Side-chain changes in a minibinder against the ribonuclease 3 DRBM domain

The target was the double-stranded RNA-binding (DRBM) domain of ribonuclease 3 from Mycoplasmoides gallisepticum.

Target sequence: DYKSIFQEIIHSTGLNMKIHYERTYDRQKNLHTVSLYAGGIMYGEGKDSSTHKAEIKAAKEAISKFRG

Starting minibinder, 84 residues: HHRMRRIAQRLQRKLDKVSRETAAAIRRGQKAELRRVIRKTKAIAAQVQQAIAEVRSRQIGQQLPRILIRLMKNLIALNKKNAQ

Predicted structure:
């Protein structure tokens, strides 16, 4: 579960940062964009015709900054 | 950018020192020193959080600089040591 993994990473820093997902939808392209924030800074972004898949892509990008 | 780099480097040096103090305190079984090291770690974390907030306030849409990501990874490692 990529969303849970990112939450654990942020918690482990000991920083007081709130995780926030911003979701937008482009009807003409049938494209969801999900942007993953912690403490107001974006850590990942995903685009997909499925909101769920876009969220997973955003979380995977964010995790890669800490596990790559 | 030069200012942020200097702030991050100073914080990284503080973390390196506290990491050495943590290792010594664990090796010697010094409970009072471990409590002090935990306090120092929390204070440094607050300074890292302040630096992250300054990036947000000055640059719209920018992802976090890699040096701040490295500081966050170092905090994770230190917090794991402190929990032992």
């Amino acid at each position: 579960d990529y969303k849970s993994i990112f939450q654990e990473i942020i918690h482990s820093t000991g920083l007081n940062m709130k995780i926030h997902y911003e979701r937008t939808y482009d009807r003409q392209k049938n494209l969801h964009t999900v942007s993953l924030y912690a403490g107001g800074i974006m850590y990942g972004e995903g685009k997909d015709s499925s909101t769920h898949k876009a969220e997973i892509k955003a979380a995977k990008e964010a995790i890669s900054k800490f596990r790559g | 950018h030069h200012r942020m780099r200097r702030i991050a480097q100073r914080l990284q040096r503080k973390l390196d020192k506290v990491s050495r103090e943590t290792a010594a305190a664990i090796r010697r079984g010094q409970k009072a020193e471990l409590r002090r090291v935990i306090r120092k770690t929390k204070a440094i974390a607050a300074q890292v959080q302040q630096a992250i907030a300054e990036v947000r306030s000055r640059q719209i849409g920018q992802q976090l600089p890699r040096i701040l990501i490295r500081l966050m990874k170092n905090l994770i490692a230190l917090n794991k040591k402190n929990a032992q």

The site on the target comprised helical residues I9, I10, S12, T13, K65 and F66, loop residues G14, L15 and M17, and strand residues I41 and Y43. The binder faced it with helices 2 and 3. All structures and outcomes here were computed predictions, never tested experimentally. Each mutant was made from, and compared with, the best binder so far, called the reference.

1. With N to L at position 82, the mutant was modelled as a stronger binder and became the reference. Neither side chain at this helix 3 position touched the target steadily. Elsewhere, binder K42 gained a hydrogen bond to the target's G14 backbone and packing against G14 and L15, while binder Q49 and R56 let go of target N16 and G40, respectively. The benefit may therefore have been indirect.

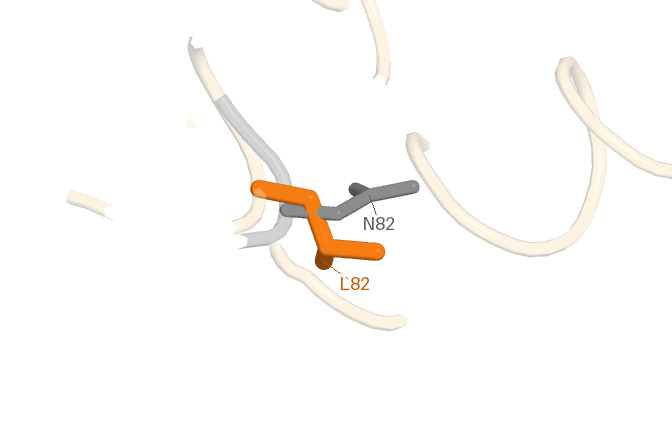
N to L at position 82, old side chain gray and new orange; target residues, blue when drawn, are out of range here. Each close-up shows one of several predicted models, with close polar atoms joined by dashes; the text counts only contacts that most of the models share.

2. G to H at position 61 gave a predicted gain in affinity and was kept. Neither residue made a lasting target contact. Replacing a flexible glycine may have steadied helix 3.

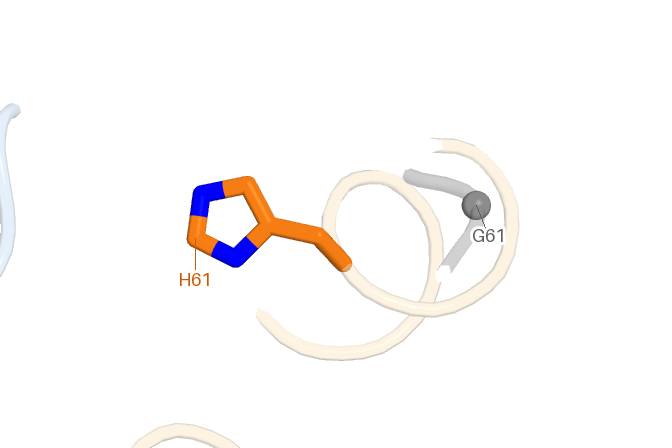
G to H at position 61, with the old binder laid onto the new pose and no target residue nearby.

3. Introduced together, A to F at position 45 and I to A at position 69 greatly loosened predicted binding and were dropped. F45 kept target L15 and added M17, and binder L68 picked up target I41. However, I69 had rested against target Y43, K65 and F66, whereas alanine only grazed the last two. That lost hydrophobic packing was a plausible cause, though the mutations were not separated.

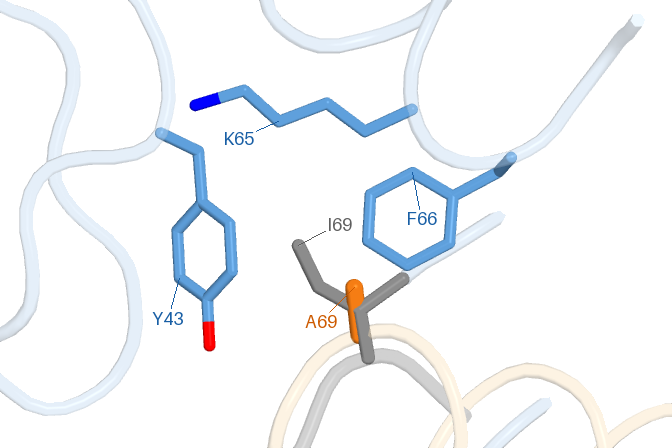
I to A at position 69, with target Y43, K65 and F66.

4. Judged against the reference, T to V at position 22 made little difference to predicted binding and was set aside. This helix 1 position had no stable target contact with either residue.

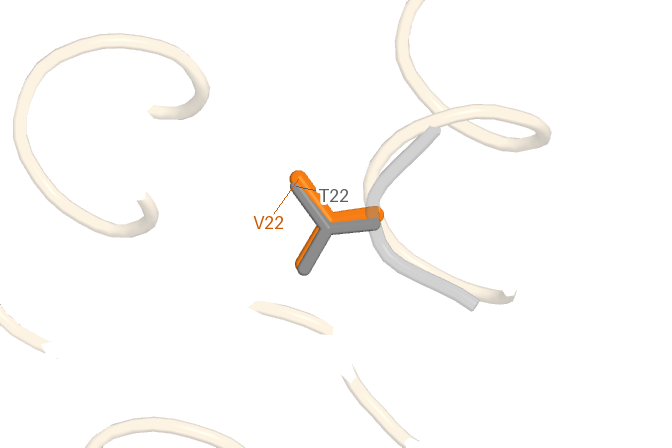
T to V at position 22, with no target residue close enough to draw.

5. With L to Y at position 75 and I to Y at position 76, predicted binding was badly impaired, so the reference stood. L75 had covered target T13 and L15; Y75 instead packed against and hydrogen-bonded to S12 and T13. Position 76 left S12 and T13 for target I9, F66 and R67, hydrogen-bonding to R67. Binder K42 lost its bond to target G14, and both K42 and A45 lost target L15. The new hydrogen bonds apparently could not repay the disturbed fit around the loop.

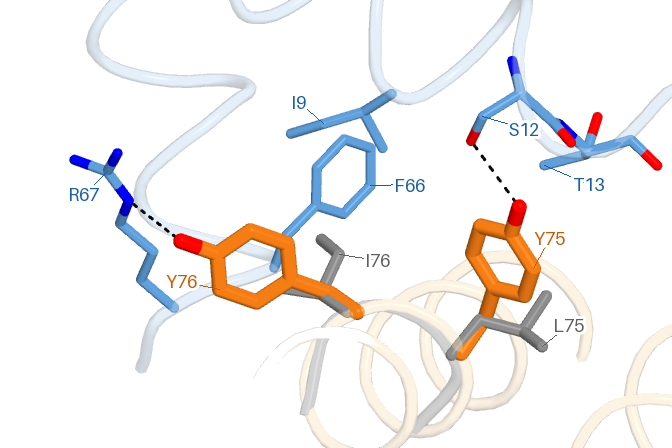
L to Y at position 75 and I to Y at position 76, with target I9, S12, T13, F66 and R67 and the old binder laid onto the new pose.

6. The mutant with Q to I at position 49 seemed no different as a binder when modelled, and was not kept. Glutamine had brushed target M17, G39 and I41, while isoleucine settled against I41. That hydrophobic pairing on helix 2 brought no evident net benefit.

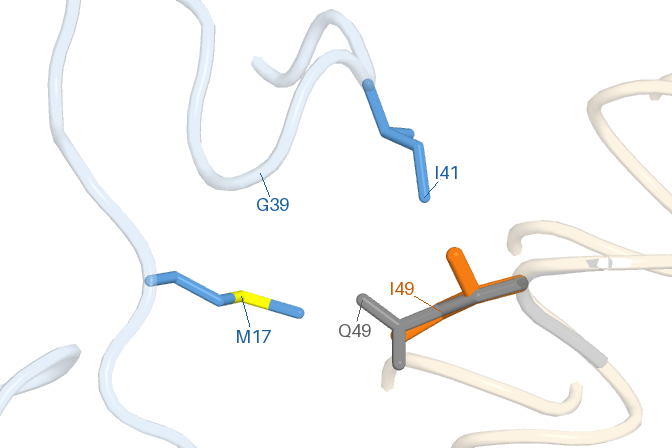
Q to I at position 49, with target M17, G39 and I41.

7. I to W at position 69 gave a large computed loss in affinity and was rejected. Tryptophan retained target Y43 and K65 but lost F66. This single mutation suggested that a broad, rigid ring fitted among those residues much less well than compact isoleucine.

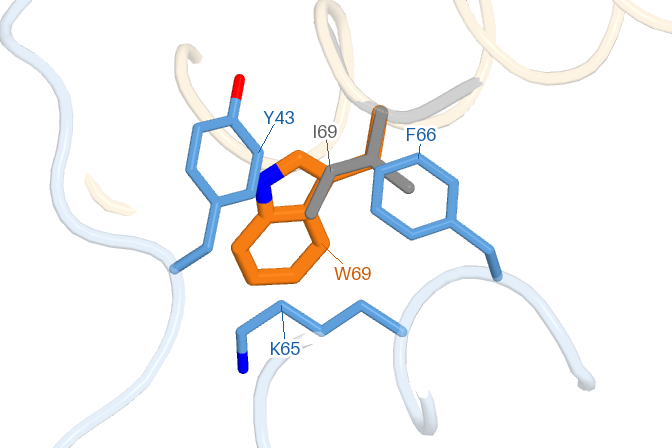
I to W at position 69, with target Y43, K65 and F66.

8. Built into the reference, K to M at position 42 and I to M at position 69 loosened predicted binding and were discarded. M42 still touched target L15 but, lacking lysine's amino group, lost the hydrogen bond to the G14 backbone. M69 kept the same target partners as isoleucine. The missing bond, methionine's greater flexibility at 69, or both could have been responsible.

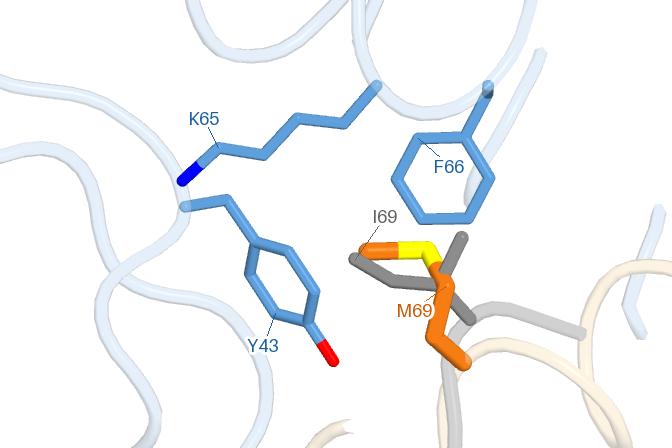
I to M at position 69, with target Y43, K65 and F66.

9. Compared with the reference, I to M at position 69 plus I to W at position 76 sharply diminished predicted binding, and neither was retained. M69 again kept its partners. W76 moved from target S12 and T13 to I9 and F66, and binder N79 lost its hydrogen bond to the T13 backbone. The resemblance to Y76 suggested that large aromatics could not sit where isoleucine had, though neither was tried alone.

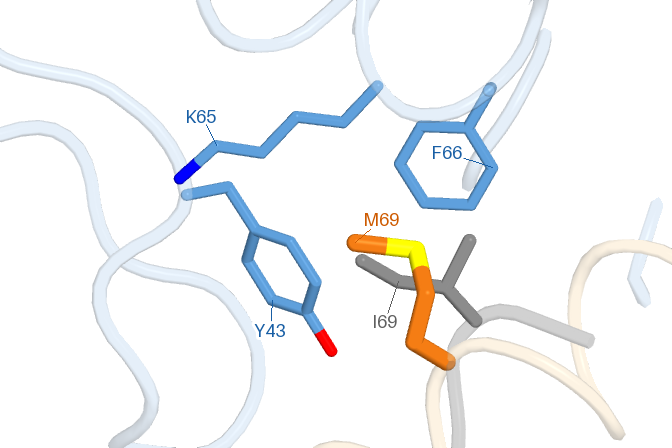
I to M at position 69, beside target Y43, K65 and F66.

10. With A to V at position 45 and Q to R at position 59, predicted binding improved, and both entered the reference. Valine met target L15, as alanine had, perhaps more snugly. Position 59 had no persistent target contact before or after, so the contacts did not reveal which mutation helped.

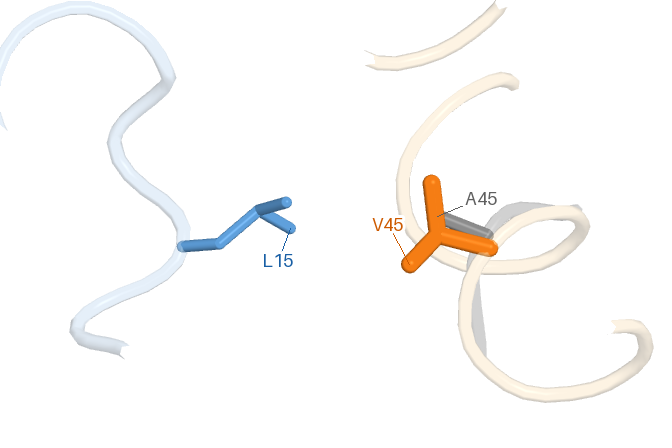
A to V at position 45, with target L15.

11. The mutant carrying K to Q at position 42 and L to Q at position 75 was modelled as a weaker binder and dropped. Q42 lost the backbone hydrogen bond and only skimmed target G14 and L15. Q75 kept target T13 but gave up L15. Polar glutamine probably covered that leucine less well than the longer lysine or greasier leucine it replaced.

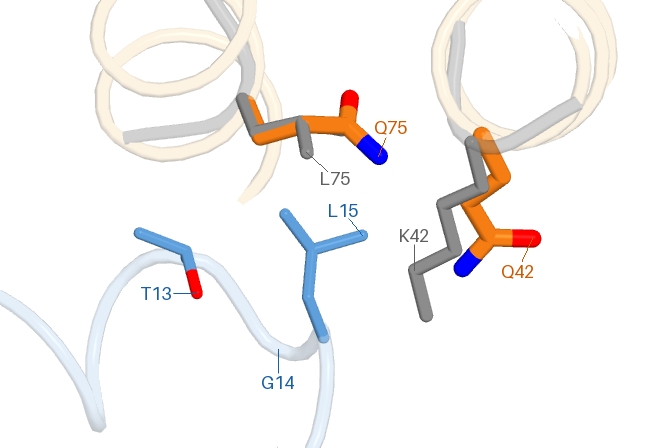
K to Q at position 42 and L to Q at position 75, with target T13, G14 and L15.

12. V to Y at position 45 with I to V at position 69 gave essentially no change in computed affinity, and the reference stayed. Y45 kept target L15, reached M17 and hydrogen-bonded to Y43, while binder Q49 bonded to the target's G39 backbone. V69 preserved isoleucine's contacts. Valine's similar branched shape may have sufficed, or gains at 45 may have masked a cost.

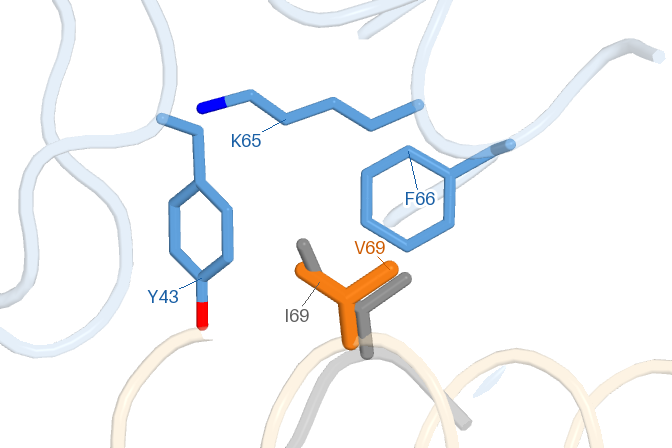
I to V at position 69, with target Y43, K65 and F66.

13. Placed in the reference, A to S at position 46 left predicted binding about level and was not adopted. Neither residue engaged the target steadily from this spot on helix 2.

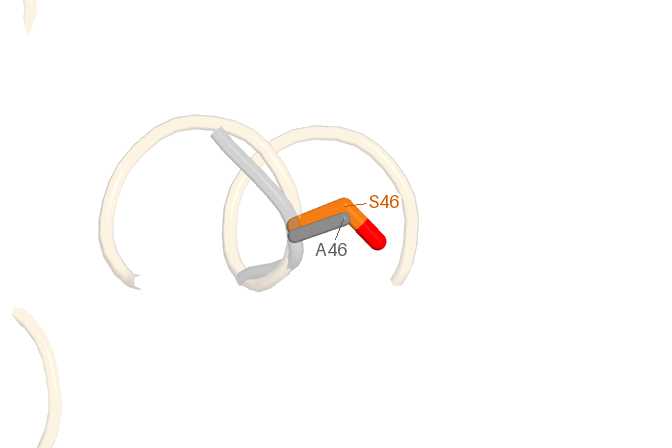
A to S at position 46, with no target residue in range.

14. Against the reference, L to F at position 75 and N to R at position 79 greatly diminished predicted binding and were rejected. F75 still touched target T13 and L15. N79 had hydrogen-bonded to the backbones of target S12 and T13, but arginine kept only the S12 bond and leaned on T13. Binder K42 also lost its bond to target G14. The bulkier pair seemed to disrupt recognition of the target's backbone.

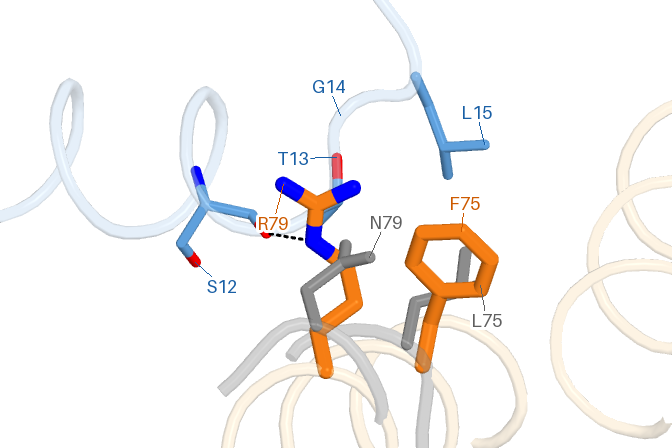
L to F at position 75 and N to R at position 79, with target S12, T13, G14 and L15.

15. With T to V at position 22 and P to V at position 65, predicted binding improved, making this mutant the reference. V22 remained off the interface, and V65 lightly touched target I41 where proline had made no steady contact. Because V22 alone had been neutral in an earlier reference, removing a helix-disrupting proline from helix 3 was the likelier explanation.

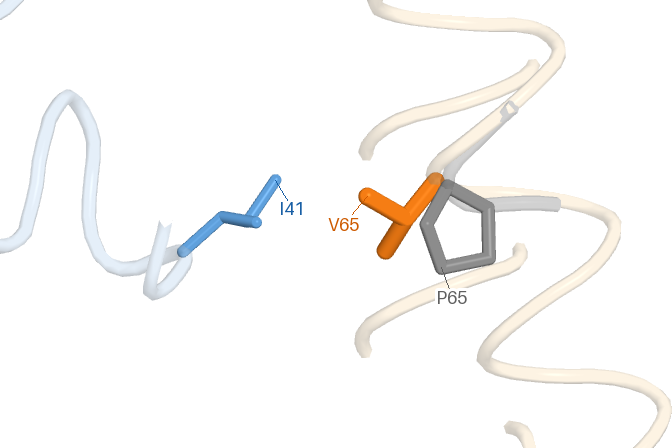
P to V at position 65, with target I41.

16. The mutant with V to A at position 45 was modelled as about equally strong, so valine stayed. Alanine still met target L15, and binder K42 added packing against target G14. Valine's extra bulk appeared dispensable in this background.

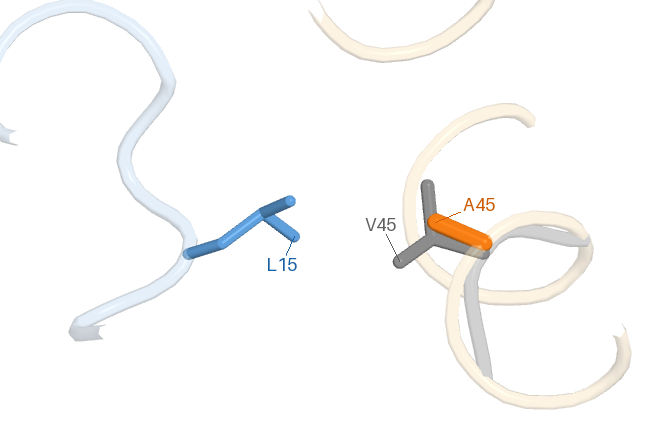
V to A at position 45, with target L15.

17. I to L at position 52 with L to Y at position 68 gave a predicted loss in affinity and was not kept. Position 52 lay against target I41 either way. L68 had only grazed target I41 and Y43, whereas tyrosine pressed against M17 and I41. These contacts did not explain the loss.

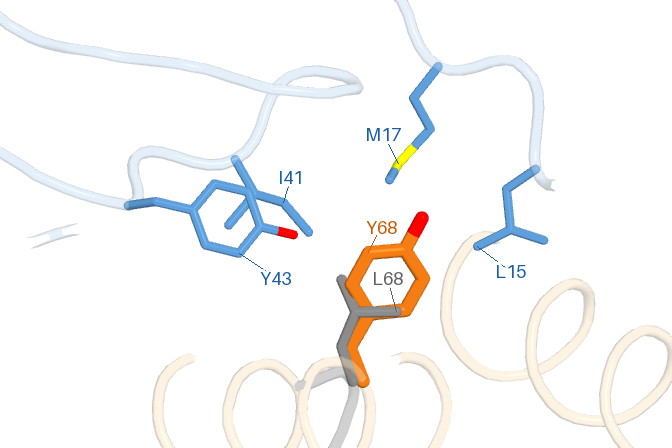
L to Y at position 68, with target L15, M17, I41 and Y43.

The best design overall was mutant 15, carrying V22, V45, R59, H61, V65 and L82. It was predicted to bind far better than the start, with a confidently modelled interface.

Final sequence: HHRMRRIAQRLQRKLDKVSREVAAAIRRGQKAELRRVIRKTKAIVAQVQQAIAEVRSRRIHQQLVRILIRLMKNLIALNKKLAQ

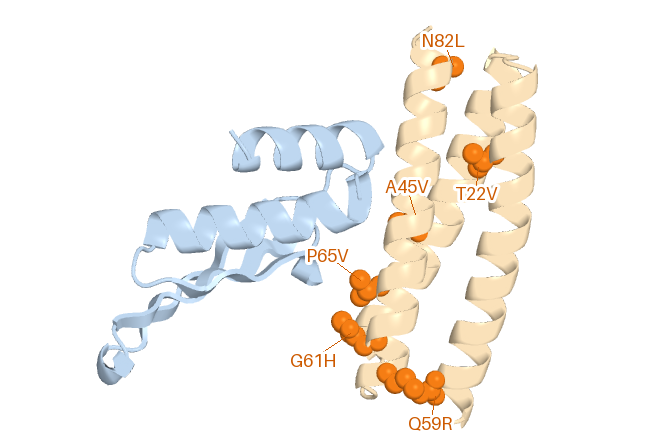
The whole final complex, target pale blue and binder pale orange, with side chains that differ from the start as orange spheres.

The predictions favored a binder whose helix 3 laid medium-sized aliphatic side chains across the site: I69 against target Y43, K65 and F66, L75 against T13 and L15, and I76 against S12 and T13. Binder M72 spanned target T13, M17, Y43 and F66, and binder K73 touched F66 and bonded to the K65 backbone, though neither was varied. On helix 2, I52 met target I41, and alanine or valine at 45 served against target L15. The favored polar anchors were lysine at 42, bonded to the target's G14 backbone, and asparagine at 79, bonded to the backbones of S12 and T13.

The predictions disfavored tryptophan at 69, along with combinations that put alanine or methionine there, placed aromatics at 75 or 76, replaced either polar anchor, or paired L52 with Y68. The gains left the central contacts intact and mostly involved positions with little or no target contact, including a glycine and a proline whose replacement plausibly firmed up helix 3.